# Editing a nanobody against TsaE

The target is TsaE, a tRNA threonylcarbamoyladenosine biosynthesis protein from Gammaproteobacteria.

Target sequence: MSYPETSFFANTPEETAILAQDLASAVSAESSTEAVIYLDGDLGAGKTTFSRYFIQSFGHTGSVKSPTYTLVEPYELSEVSIFHFDLYRLADPEELEFMGIRDYFGEGNIALVEWSEKGGQFLASPDLVISIEITSTGRQFSIQAKSAKGARILQNCKCA

Starting nanobody, numbered sequentially along the chain: QVQLVESGGRLVQTGGSLRLSCAASGDIVGIIFMGWFRQAPGKEREFVAAIFGEDGSTYYADSVAGRFTISRDNAKNTVALQMNSLKPEDTAIYYCAALVVLRGRPAELYWGQGTQVTVSS

All structures and binding changes here are computed rather than measured, and reflect how a prediction model judges each mutant's interface.

## E54D

The nanobody's Glu54, in CDR2, forms a salt bridge with the target's Arg52, rests against Ser63 and hydrogen-bonds to the backbone of Val64. Is the E54D mutant a stronger binder than the starting design?

Yes, it is predicted to be stronger. Asp54 trades those contacts for a hydrogen bond to the target's Gln56. It keeps the negative charge on a shorter, less flexible side chain, which may fit better, though the contacts alone do not explain the gain. This mutant becomes the parent sequence, the best design so far and the base for further edits.

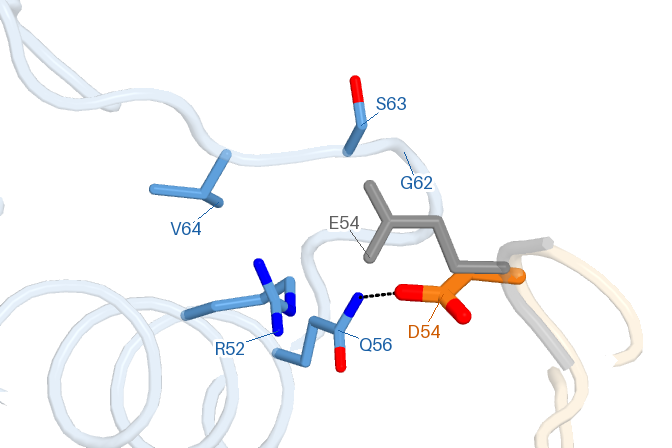
E54D, with the old side chain in gray, the new one in orange and the target's Arg52, Gln56, Ser63 and Val64 in blue. In every panel, a dashed line is a polar contact in that particular model; some don't hold up in repeat predictions, and the text doesn't count them.

## F52G

Also in CDR2, Phe52 lies against the target's Pro13, Glu14 and Tyr53. Can you tell whether F52G damages the interface?

It does: predicted binding suffers badly, and the mutant has no reliable placement on the target. Glycine removes the side chain and loosens the backbone, probably leaving a gap where the ring bridged helical residues. The parent sequence keeps Phe52.

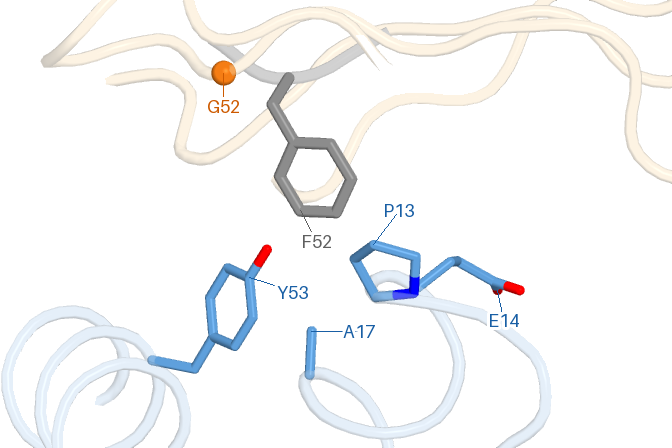
F52G beside the target's Pro13, Glu14 and Tyr53.

## I32V

Ile32, in CDR1, presses against the target's Tyr53 and Gln56. Is binding impaired by I32V?

Yes, severely, according to the prediction, which leaves the complex uncertain. Valine is only one carbon smaller, so this spot may depend on isoleucine's full reach. Ile32 stays.

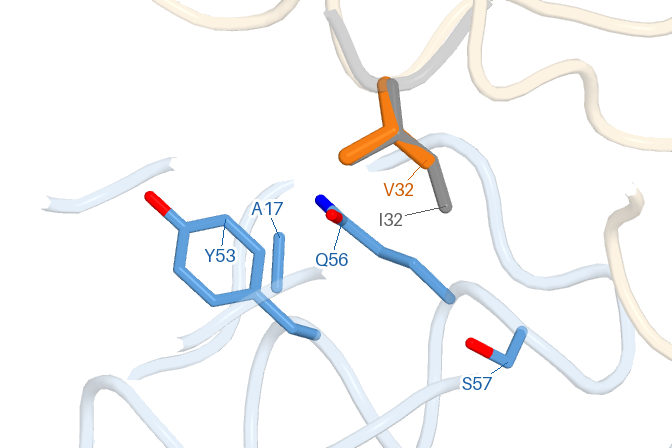
I32V near the target's Tyr53 and Gln56.

## D54N

The parent sequence's Asp54 hydrogen-bonds to the target's Gln56. Should you worry that D54N might wreck binding?

Yes, binding is predicted to worsen sharply, with no convincing bound arrangement. Asparagine has nearly the same shape and can still form hydrogen bonds, but it is neutral. With the target's Arg52 nearby, the lost charge is a plausible cause. Asp54 is retained.

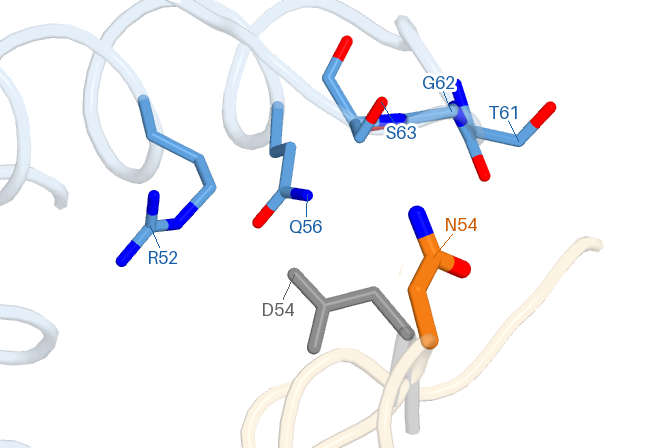
D54N laid onto the parent's pose, near the target's Arg52 and Gln56.

## P106D

In CDR3 of the parent sequence, Pro106 sits against Ala24, Ser25 and Ser28 on a target helix. Is the P106D mutant a stronger binder than its parent?

No, it is predicted to be far weaker, and its position on the target is unresolved. These small target residues offer no positive charge to compensate for pulling a carboxylate away from water, which may explain the loss. The edit is dropped.

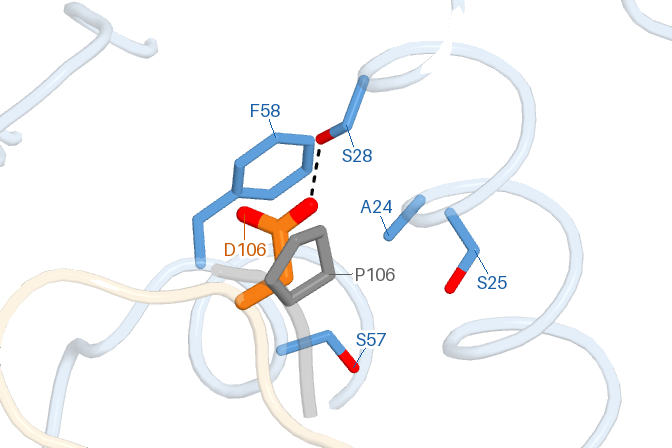
P106D beside the target's Ala24, Ser25 and Ser28.

## F52I

The nanobody's Phe52 covers the target's Pro13, Glu14 and Tyr53. Would you say that F52I damages the interface?

Yes, binding likely suffers greatly, as no dependable complex is predicted. Isoleucine is hydrophobic too, but its branched shape probably cannot replace a flat ring against proline and tyrosine. The parent sequence is unchanged.

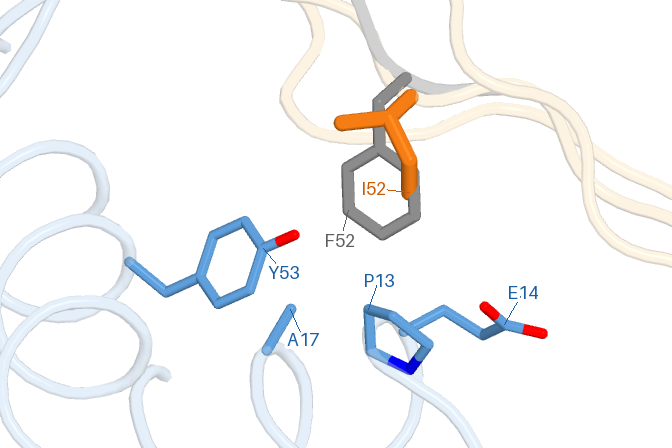
F52I with the target's Pro13, Glu14 and Tyr53.

## D54H

Asp54 in CDR2 accepts a hydrogen bond from the target's Gln56. Does D54H impair binding?

Yes, the predicted loss is large, and the docking is uncertain. Histidine is bulkier and, like asparagine, lacks the negative charge. Together the mutants suggest that this position needs an acid, preferably a short one. Asp54 remains.

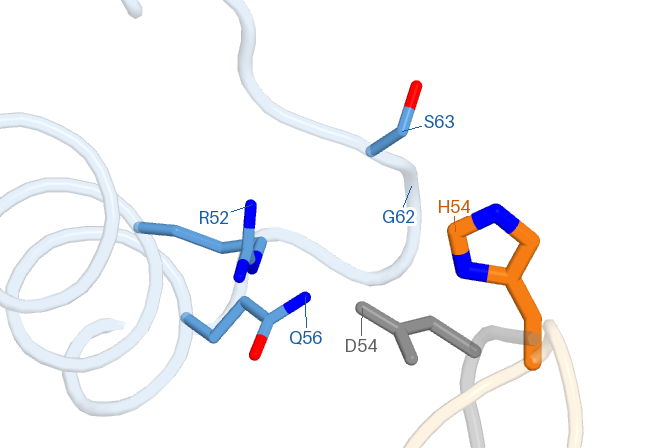
D54H overlaid on the parent's pose, near the target's Arg52 and Gln56.

## I32W

The nanobody's Ile32 nestles against the target's Tyr53 and Gln56. Is there reason to fear that I32W ruins binding?

Yes, binding is expected to fall steeply, and no trustworthy pose emerges. Tryptophan's double ring probably crowds the target helix. Since the smaller valine also fares badly, the site seems to require a close match in size, and Ile32 is kept.

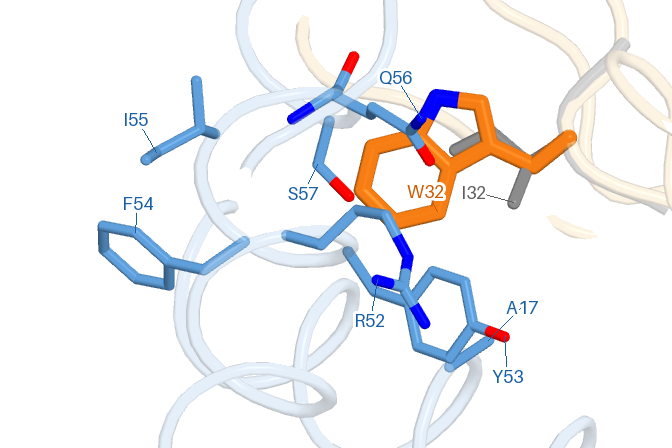
I32W laid onto the parent's pose, among the target's Tyr53, Gln56 and Ser57.

## F33L

Next along CDR1, Phe33 rests on Glu14, Ala17 and Ile18 of a target helix. Does the F33L mutant bind more strongly than the parent sequence?

No, it is modelled as much weaker, without a settled binding position. Alanine's small side chain leaves room for a ring to lie along the helix, and leucine may cover that surface too poorly. The edit is not carried forward.

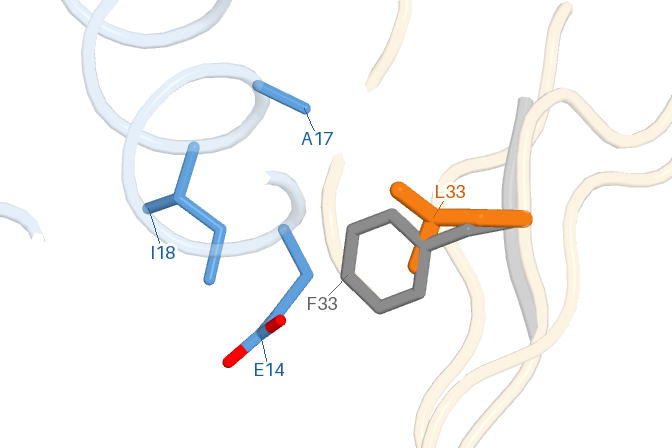
F33L superimposed on the parent's pose, by the target's Glu14, Ala17 and Ile18.

## L109F

Leu109, in CDR3, touches the target's Ile18. Can you say whether L109F harms the interface?

It does: predicted binding drops heavily, and the complex becomes doubtful. Both side chains are nonpolar, so the likelier problem is shape, with a rigid ring fitting poorly where leucine meets Ile18. Leu109 stays.

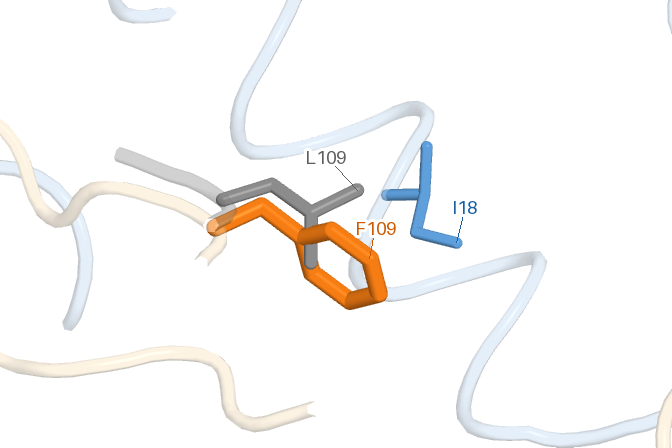
L109F next to the target's Ile18.

## F33A

The nanobody's Phe33 spans the target's Glu14, Ala17 and Ile18. Is binding impaired by F33A?

Yes, it is predicted to be greatly impaired, with no clear way for the proteins to meet. A lone methyl group presumably leaves uncovered most of the surface that the ring buried. The parent sequence retains Phe33.

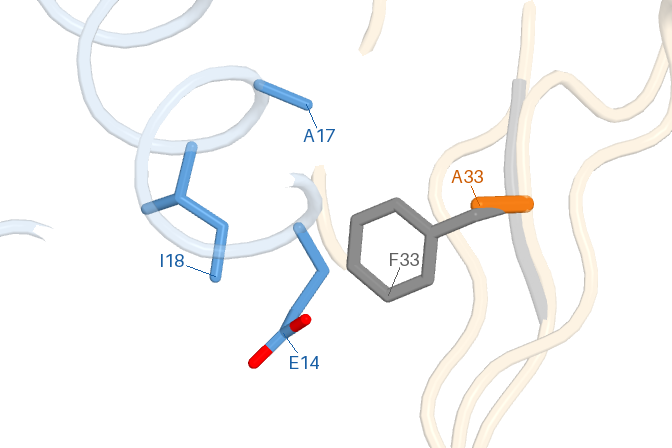
F33A laid onto the parent's pose, facing the target's Glu14, Ala17 and Ile18.

## V29N

Val29, in CDR1, only grazes Thr61 in a target loop. Should you be concerned that V29N might wreck binding?

Yes, predicted binding is far worse, and the nanobody cannot be placed with confidence. So slight a contact does not explain this. Valine may help shape CDR1 in a way that polar asparagine cannot, but that is a guess. The edit is discarded.

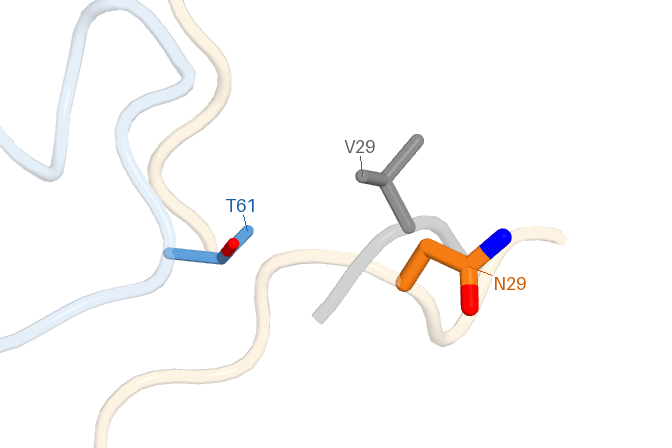
V29N overlaid on the parent's pose, near the target's Thr61.

## L99F

Leu99, in CDR3, leans on the target's Ala17 and Gln21. Is the L99F mutant a stronger binder than the parent sequence?

No, it is computed to be far weaker, and its bound structure is unreliable. The nanobody's Phe33 also touches the target's Ala17, so there may be no room for another ring. Leu99 is kept.

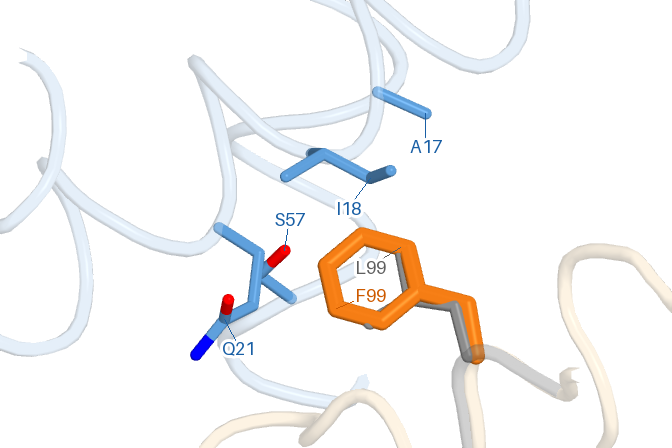
L99F laid onto the parent's pose, by the target's Ala17, Ile18 and Gln21.

## V101L

Further along CDR3, Val101 lies against Gly59 in a target loop. Could you tell whether V101L damages the interface?

Yes, binding likely suffers a great deal, for the prediction finds no firm pose. Contact with glycine means contact with backbone, and the longer leucine may prevent such a close approach. The parent sequence keeps Val101.

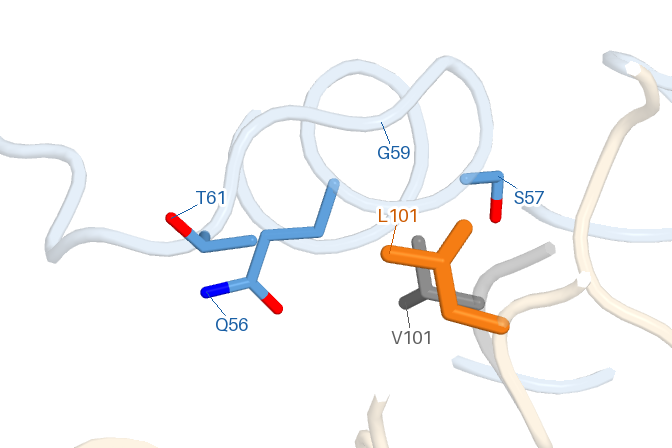
V101L near the target's Ser57, Gly59 and Thr61.

## F52Y

The ring of the nanobody's Phe52 meets the target's Pro13, Glu14 and Tyr53. Does F52Y impair binding?

Yes, strongly in the prediction, which yields no credible complex. Tyrosine adds only a hydroxyl, which may lack space or a hydrogen-bond partner. Taken with glycine and isoleucine, this points to a need for a plain aromatic ring, and Phe52 remains.

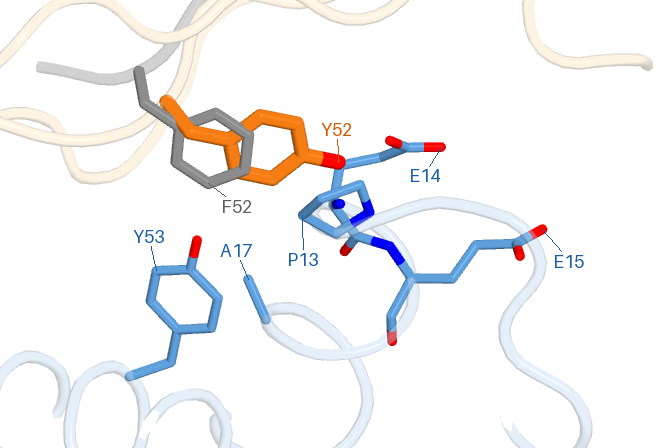
F52Y superimposed on the parent's pose, beside the target's Pro13, Glu14 and Tyr53.

## F33N

Phe33 in CDR1 contacts the target's Glu14, Ala17 and Ile18. Should you worry about what F33N does to binding?

Yes, binding is predicted to deteriorate sharply, leaving the pose in doubt. Asparagine puts a small polar group against a largely nonpolar patch. Like leucine and alanine, it lacks the broad ring that this position appears to need. The edit is set aside.

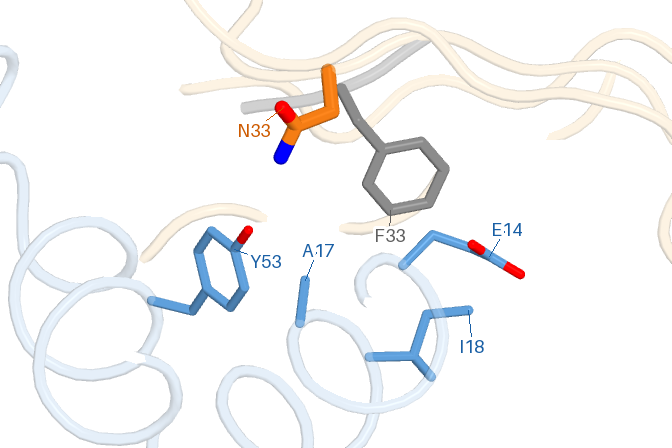
F33N laid onto the parent's pose, near the target's Glu14, Ala17 and Ile18.

## P106V

Pro106 in CDR3 rests against the target's Ala24, Ser25 and Ser28. Is the P106V mutant a stronger binder than the parent sequence?

Yes, it is predicted to be stronger. Val106 still touches the target's Ala24 and Ser25, lets go of Ser28, and reaches Ser57 and Phe58. Its nonpolar branches probably fill the space between these helical stretches better than proline does, a setting that would also disfavor aspartate. The edit is carried forward.

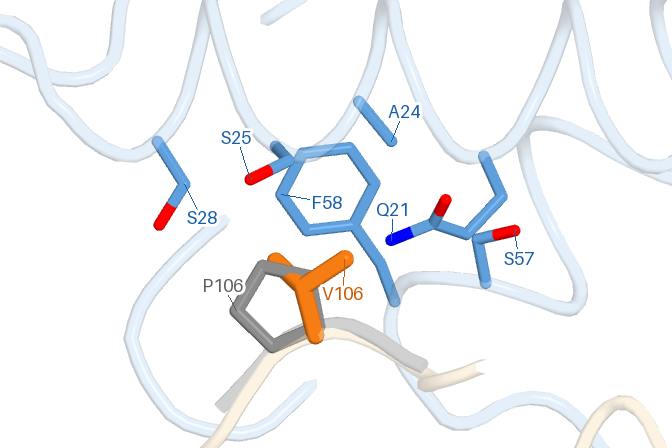
P106V among the target's Ala24, Ser25, Ser28, Ser57 and Phe58.

## What TsaE asks of a binder

The best design overall combines E54D and P106V. It is predicted to bind far better than the starting nanobody, with a confidently modelled interface.

Final sequence: QVQLVESGGRLVQTGGSLRLSCAASGDIVGIIFMGWFRQAPGKEREFVAAIFGDDGSTYYADSVAGRFTISRDNAKNTVALQMNSLKPEDTAIYYCAALVVLRGRVAELYWGQGTQVTVSS

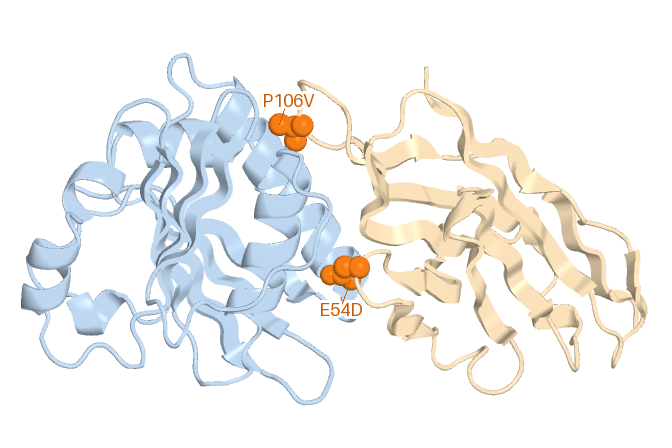
The whole final complex, with the target in pale blue, the nanobody in pale orange and the changed side chains as orange spheres.

The predictions favor closely fitted nonpolar side chains over the target's helices. They prefer phenylalanine at nanobody positions 33 and 52, which together cover the target's Pro13, Glu14, Ala17, Ile18 and Tyr53, and isoleucine at 32, against Tyr53 and Gln56. In CDR3 they favor leucine at 99 and 109 and valine at 101 and 106, with the last reaching the target's Phe58.

At nanobody position 54 they favor a short acid. In the final model, Asp54 forms a salt bridge with the target's Arg52 in place of its earlier hydrogen bond to Gln56, supporting the idea that charge matters here.

Other contacts persist but go untested. The nanobody's Phe47 touches the target's Thr12 and Glu14, its Tyr59 touches Pro13, and the backbone of its Ala107 hydrogen-bonds to Gln21 and Ser57.

The predictions argue against replacing the nanobody's Phe33 or Phe52, resizing Ile32, enlarging Leu99, Val101 or Leu109, removing the charge at 54, or placing aspartate at 106 or asparagine at 29. Even edits that look conservative can carry a large predicted cost on this surface.